Side-chain edits in a helical minibinder against Drosophila C3G

The surface this binder covers on Drosophila guanine nucleotide-releasing factor 2 (C3G) is mostly helical, with a stretch of aliphatic and aromatic side chains bordered by loops and charged residues. The 93-residue minibinder lays its first two helices across it. Every structure and effect described here comes from computational prediction, and none was measured.

Target sequence: KSLEIAEQMTLLDAELFTKIEIPEVLLFAKDQCEEKSPNLNKFTEHFNKMSYWARSKILRLQDAKEREKHVNKFIKIMKHLRKMNNYNSYLALLSALDSGPIRRLEWQKGITEEVRSFCALIDSSSSFRAYRQALAETNPPCIPYIGLILQDLTFVHVGNQDYLSKGVINFSKRWQQYNIIDNMKRFKKCAYPFRRNERIIRFFDNFKDFMGEEEMWQISEKIKPR

Starting binder: SEAEFAKRILKFLLDIAKLLIRYAREKAEKGDLESAIYLLEYAIEHAKIALYTAEKALEELGDPEAKELIREAEELIKEAEKLIEELKREKEK

Folding the sequences together gives this model.
Amino acid sequence: KSLEIAEQMTLLDAELFTKIEIPEVLLFAKDQCEEKSPNLNKFTEHFNKMSYWARSKILRLQDAKEREKHVNKFIKIMKHLRKMNNYNSYLALLSALDSGPIRRLEWQKGITEEVRSFCALIDSSSSFRAYRQALAETNPPCIPYIGLILQDLTFVHVGNQDYLSKGVINFSKRWQQYNIIDNMKRFKKCAYPFRRNERIIRFFDNFKDFMGEEEMWQISEKIKPR
Amino acid sequence: SEAEFAKRILKFLLDIAKLLIRYAREKAEKGDLESAIYLLEYAIEHAKIALYTAEKALEELGDPEAKELIREAEELIKEAEKLIEELKREKEK
């Protein structure tokens, strides 16, 4: 059941990911104009919706044992997502479990340790070194973390001149750009071999009824007063 | 090799220019002429860098593949410039 859910989340993510056009990510790196990048926006919105849905799902439960059941289910789904190389949904759910309103609640030690272990993969302290190593070892199919692709392209654009001096082309800038784009294209080409379940797909495609950040904090503080 | 590295970058720049032109045409078909023109100008930037690089490769290394890349870059620049002209006229209507 958790495996089927992870497979369907991955099929939906892959569909949205493959629709992103290379010009859209290049435009984002250049000027962050959302109007020119509709497919990219839809993909990133889906990431945020999934994260906020997971947070809302947990916080709406009044019973602590029911909250633990749901967190354990999300952890199982995340383990499947990691095995099928869906880093994007993995991160969306991790951001939910590691969010302030959720993290501050008292969880069983086993849950806390698993979340900390998952966070090690996406630790930003060494420029996402662990993630980059994992991705380098990953063969398609894969859905990479789009945020890092965008960050890398933005850095290449703003941190490098087109020319090193008059008449001297900055090949390093172009090589960096090439490597980022080529890797993204490699992952866009591969399909996951899962069968669609339209009922589950439509559920994740139609996320609704999210709590706002302020409401989530208020509920979190009622559960565990400061 | 250094020559193979440079060729890979040139082909990449030309591929980007082609993608930007295609995307610009899609924007123009949907009536977004301003975005289309912006994308075409960006495509020309990439093609001009490729052209300059290919010209240097031909001059310095005598690489015959550079002639083909030069022709490709010139064609893409001419295509994009022509389309910009057409879209600017249409925008004025």
């Amino acid at each position: 059941k958790s495996l089927e859910i992870a497979e369907q989340m991955t099929l939906l993510d892959a569909e949205l990911f493959t629709k992103i056009e290379i010009p859209e990510v290049l435009l984002f790196a250049k000027d962050q104009c959302e109007e020119k990048s509709p497919n990219l926006n839809k993909f990133t919105e889906h990431f945020n919706k999934m994260s906020y849905w997971a947070r809302s799902k947990i916080l709406r439960l009044q019973d602590a044992k029911e909250r633990e059941k749901h967190v354990n289910k999300f952890i199982k789904i995340m383990k499947h997502l990691r095995k099928m190389n869906n880093y994007n949904s993995y991160l969306a759910l991790l951001s939910a479990l590691d969010s302030g309103p959720i993290r501050r609640l008292e969880w069983q030690k086993g849950i806390t340790e698993e979340v900390r272990s998952f966070c090690a993969l996406i630790d930003s302290s060494s420029s996402f070194r662990a993630y980059r190593q994992a991705l380098a070892e990953t063969n398609p199919p894969c859905i990479p973390y789009i945020g890092l692709i965008l960050q890398d392209l933005t850095f290449v654009h703003v941190g490098n001149q087109d020319y090193l001096s008059k008449g001297v082309i900055n090949f390093s800038k172009r090589w960096q750009q090439y490597n980022i784009i080529d890797n993204m294209k490699r992952f866009k080409k591969c399909a996951y071999p899962f069968r669609r379940n339209e009922r589950i797909i439509r559920f994740f495609d139609n996320f609704k009824d999210f709590m706002g950040e302020e409401e989530m904090w208020q509920i979190s503080e009622k559960i565990k007063p400061r | 090799s250094e020559a193979e590295f440079a060729k890979r970058i040139l082909k990449f720049l030309l591929d980007i220019a082609k993608l930007l032109i295609r995307y610009a045409r899609e924007k123009a078909e949907k009536g977004d002429l301003e975005s289309a023109i912006y994308l075409l100008e960006y495509a020309i930037e990439h093609a001009k860098i490729a052209l300059y690089t290919a010209e240097k490769a031909l001059e310095e290394l005598g690489d015959p593949e550079a002639k083909e890349l030069i022709r490709e870059a010139e064609e893409l620049i001419k295509e994009a410039e022509k389309l910009i002209e057409e879209l600017k006229r249409e925008k004025e209507k």

Each design is built on, and compared with, the best so far, called the reference. Initially that is the starting binder. All edits are to the binder.

The first design puts tryptophan in place of Tyr42 and phenylalanine in place of His46, both on helix 2, and predicted affinity is far lower. In the reference, Tyr42 rests against target Lys30, while His46 only grazes target Arg174 and Gln177. The larger rings may be hard to accommodate, but the edited binder has no reliable placement, and neither edit can be singled out.

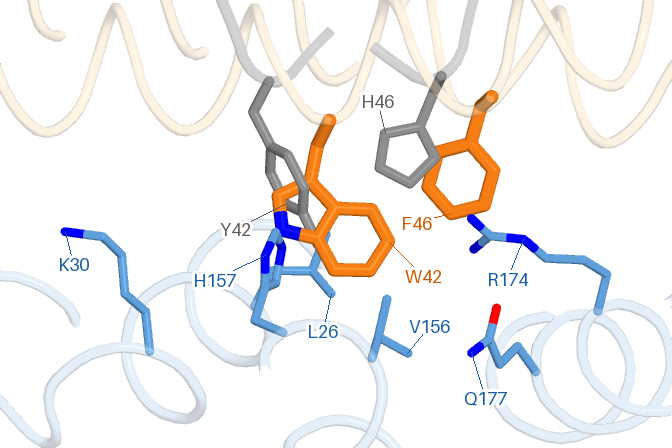
Tryptophan in place of Tyr42 and phenylalanine in place of His46 (old side chains gray, new orange), with target residues including Lys30, Arg174 and Gln177 in blue. Here and below, any dashes link polar atoms that lie close in one sampled model; some don't hold up in repeat predictions, and the text doesn't count them.

With phenylalanine in place of Ile16 and glutamate in place of Tyr38, the design is a much poorer predicted binder. Ile16 on helix 1 normally touches target Leu26. Tyr38 on helix 2 lies against target Leu27, Lys30 and Lys36 and hydrogen-bonds to Asp31. The new complex is too uncertain to show which edit does the damage, and the reference stays.

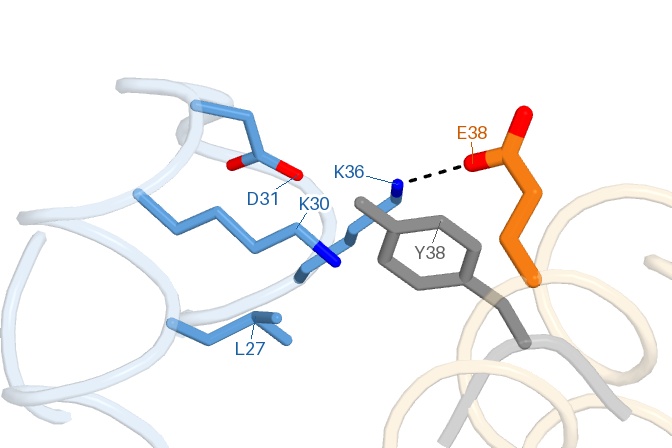
Glutamate in place of Tyr38, with target Leu27, Lys30, Asp31 and Lys36.

Glutamate in place of Asp15, together with glutamate in place of Tyr38, is predicted to strengthen binding. Asp15 on helix 1 has no consistent partner, whereas the longer Glu15 reaches target Lys185 in a salt bridge. Glu38 pairs with target Lys36, although it trades the hydrogen bond to Asp31 for a nearby like charge. The new salt bridges plausibly outweigh that cost, and both edits enter the reference. This also casts suspicion on Phe16 in the previous design.

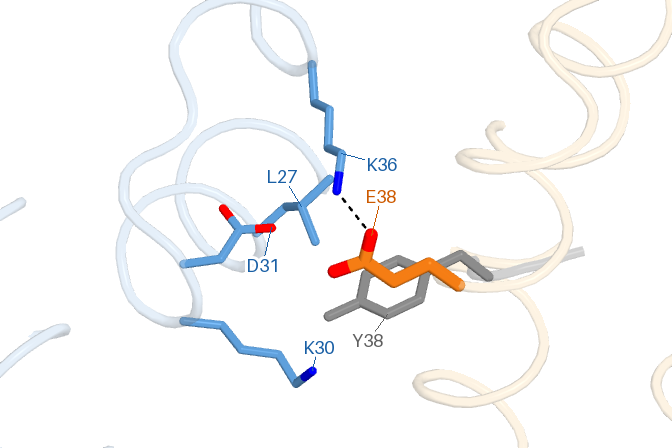
Glutamate in place of Tyr38, shown among target Leu27, Lys30, Asp31 and Lys36.

Methionine in place of Ile49 leaves predicted affinity about the same. This helix 2 position keeps its contact with target Ile169 and exchanges Asp162 for Tyr163 and Arg174. Elsewhere, the binder gains some contacts but loses its Glu15 salt bridge. Gains and losses may cancel, and the edit is not kept.

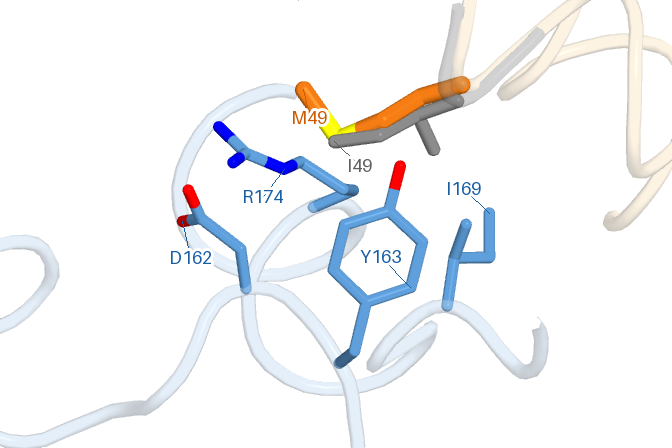
Methionine in place of Ile49, with target Asp162, Tyr163, Ile169 and Arg174.

A design with isoleucine in place of Leu19 and leucine in place of Thr53 underperforms badly in silico. Leu19 on helix 1 covers target Ile22 and Pro23, but isoleucine, which branches closer to the backbone, reaches only Pro23. On helix 2, Leu53 meets target Ile169 and Phe171 just as threonine does. Binder Arg22 also loses its salt bridge to target Glu21. Helix 1 may be seated less well, though either edit could be responsible.

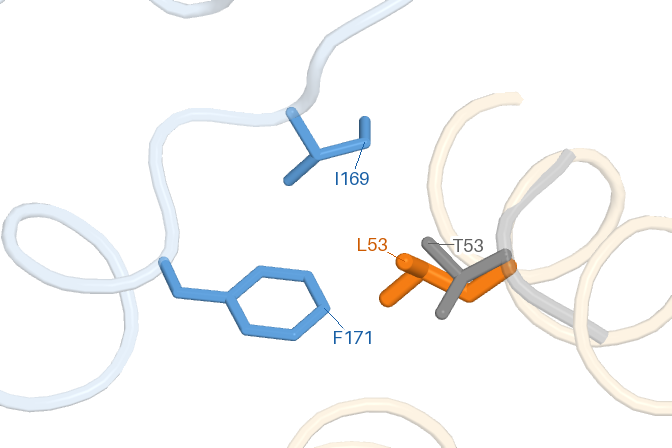
Leucine in place of Thr53, with target Ile169 and Phe171.

Putting tyrosine in place of Glu38 and tryptophan in place of Thr53 is predicted to weaken binding sharply, and no dependable binding mode emerges. Tyrosine cannot keep the salt bridge with target Lys36, and tryptophan may be too bulky beside target Ile169 and Phe171. Since the starting binder docks with Tyr38, tryptophan is the likelier cause. Both edits are dropped.

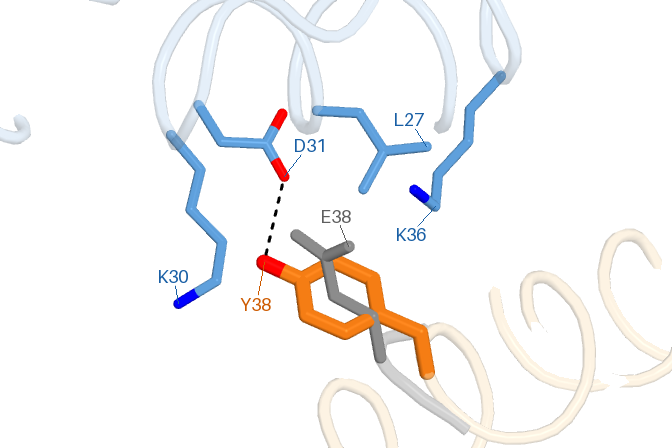
Tyrosine in place of Glu38, with target Leu27, Lys30, Asp31 and Lys36.

Leucine in place of Arg8, combined with isoleucine in place of Thr53, gives a far better predicted binder. Position 8 on helix 1 still leans on target Tyr178, and position 53 on Ile169 and Phe171. Both now offer these hydrophobic partners a fully nonpolar side chain, which probably costs less to bury. Binder Lys27 also gains a hydrogen bond to the backbone of target Lys36. The credit cannot be divided, and the reference takes both edits.

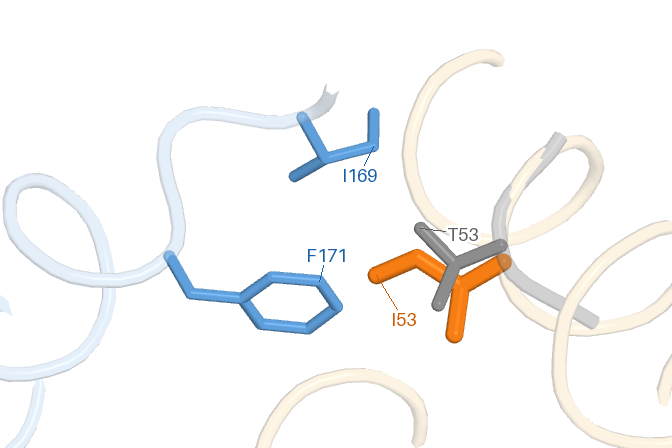
Isoleucine in place of Thr53, with target Ile169 and Phe171.

With glutamate in place of Leu39, predicted affinity is much lower. This helix 2 leucine sits against target Leu27, and without it the binder finds no convincing position. The likely reason is the cost of stripping water from a carboxylate next to a nonpolar side chain. The reference is unchanged.

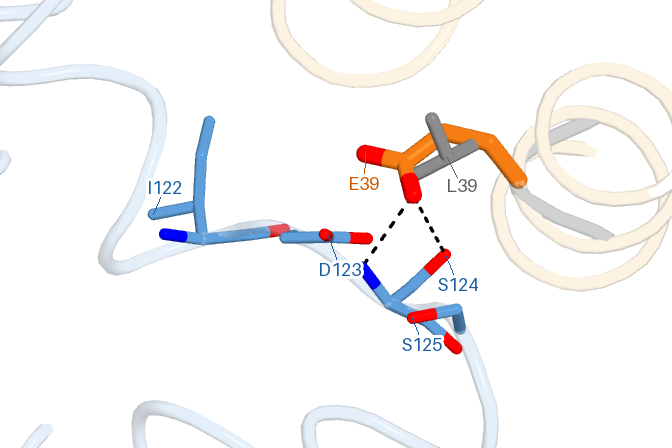
Glutamate in place of Leu39, with the old binder overlaid on the new pose and target Ile122, Asp123, Ser124 and Ser125 drawn.

Arginine in place of Leu8, plus methionine in place of Phe12, underperforms by a wide margin in silico. In the reference, both helix 1 residues touch target Tyr178, and Phe12 also meets Gln177 and Ile181. Restoring a charge and removing a rigid ring could undermine this cluster, but the modelled complex is unreliable and the two effects cannot be separated.

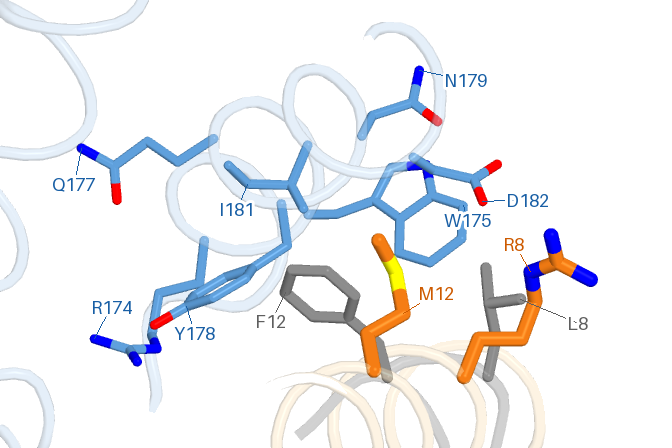
Methionine in place of Phe12 and arginine in place of Leu8, with target residues including Trp175, Gln177, Tyr178 and Ile181.

Alanine in place of Tyr42 is predicted to weaken binding greatly. Here the tyrosine spans target Leu26 and Lys30, while alanine makes no lasting contact. A new salt bridge between binder Glu45 and target Lys30 apparently cannot replace the ring's packing, so tyrosine stays.

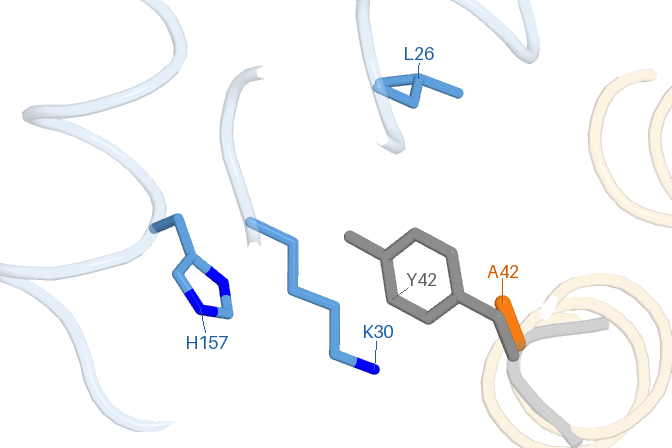
Alanine in place of Tyr42, with target Leu26, Lys30 and His157.

Isoleucine in place of Leu39 outperforms the reference in silico and is carried forward. It keeps the contact with target Leu27 and adds Lys36. Binder Leu20 and Tyr23 also close in on Leu27, while nearby hydrogen bonds are rearranged. The different branching seems to allow snugger packing around this target leucine.

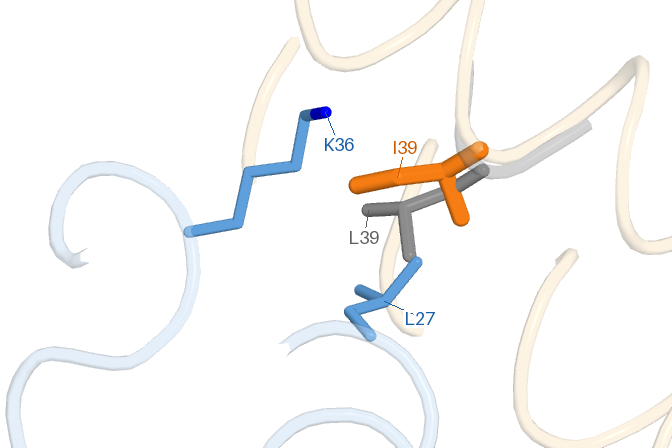
Isoleucine in place of Leu39, with target Leu27 and Lys36.

Valine in place of Ile39, paired with serine in place of Tyr42, makes a far poorer predicted binder. Valine holds on to target Leu27 but no longer reaches Lys36. Serine loses the tyrosine's contact with Leu27 and only brushes target Lys30. The alanine result suggests that losing the ring could be enough, though valine may contribute. Neither edit is kept.

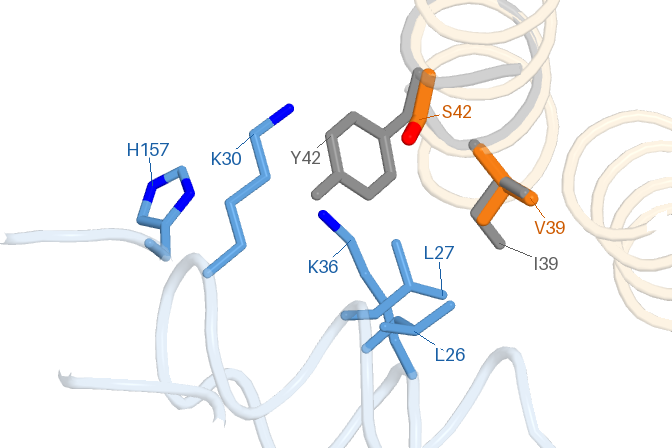
Serine in place of Tyr42 and valine in place of Ile39, with target residues including Leu27, Lys30 and Lys36.

For tryptophan in place of Ile16, predicted affinity is far lower. Isoleucine touches only target Leu26, while tryptophan adds Gln177, Tyr178 and Ile181. However, binder Ala6, Ile9 and Phe12 lose their respective contacts with target Phe171, Trp175 and Gln177. The big ring probably gains its partners by shifting helix 1, so a side chain that touches more need not fit better.

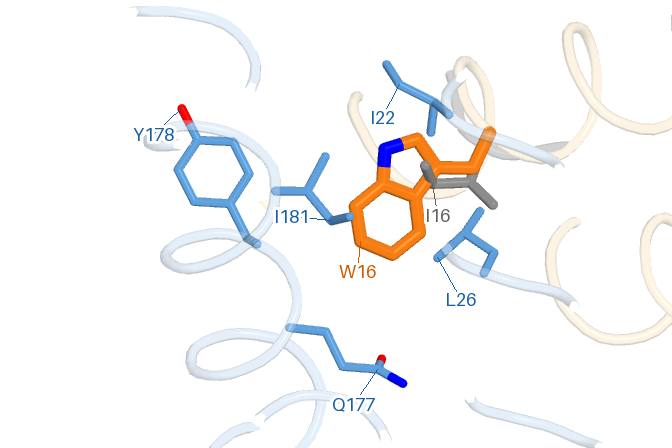
Tryptophan in place of Ile16, with target Ile22, Leu26, Gln177, Tyr178 and Ile181.

Aspartate in place of Glu38, along with valine in place of Ile53, performs about as well as the reference in silico. Asp38 preserves the salt bridge to target Lys36, and Val53 still meets target Ile169 and Phe171. Shorter side chains of the same character appear adequate, but the reference stands.

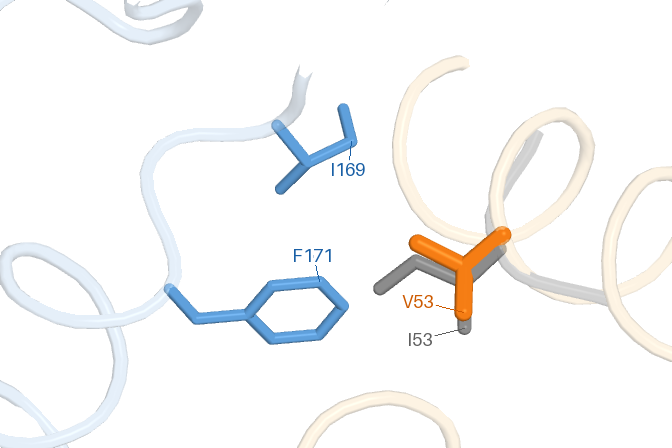
Valine in place of Ile53, with target Ile169 and Phe171.

The best design overall has leucine in place of Arg8, glutamate in place of both Asp15 and Tyr38, and isoleucine in place of both Leu39 and Thr53. Its interface is confidently modelled, and its predicted affinity is far higher than the starting binder's.

Final binder: SEAEFAKLILKFLLEIAKLLIRYAREKAEKGDLESAIEILEYAIEHAKIALYIAEKALEELGDPEAKELIREAEELIKEAEKLIEELKREKEK

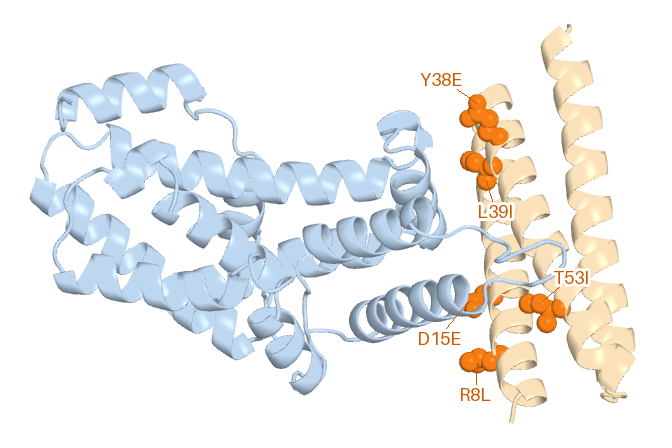
The whole final complex, with the target pale blue, the binder pale orange and side chains that differ from the start as orange spheres.

For this target, the predictions favor closely fitted nonpolar contacts flanked by complementary charge. On binder helix 1, that means Leu8 and Phe12 against target Tyr178, a modestly sized Ile16 against Leu26, and Leu19 over Ile22 and Pro23. On helix 2, they favor Ile39 against target Leu27, the Tyr42 ring against Lys30, and isoleucine or valine at position 53 against Ile169 and Phe171. Position 49 accepts isoleucine or methionine. Acidic residues at binder positions 15 and 38 suit target Lys185 and Lys36.

The evidence is cleanest for positions 16, 39, 42 and 49, which were edited alone, while the other preferences rest on paired edits. The predictions argue against a negative charge at 39, a small side chain at 42, and bulky aromatics at 16 and probably 53.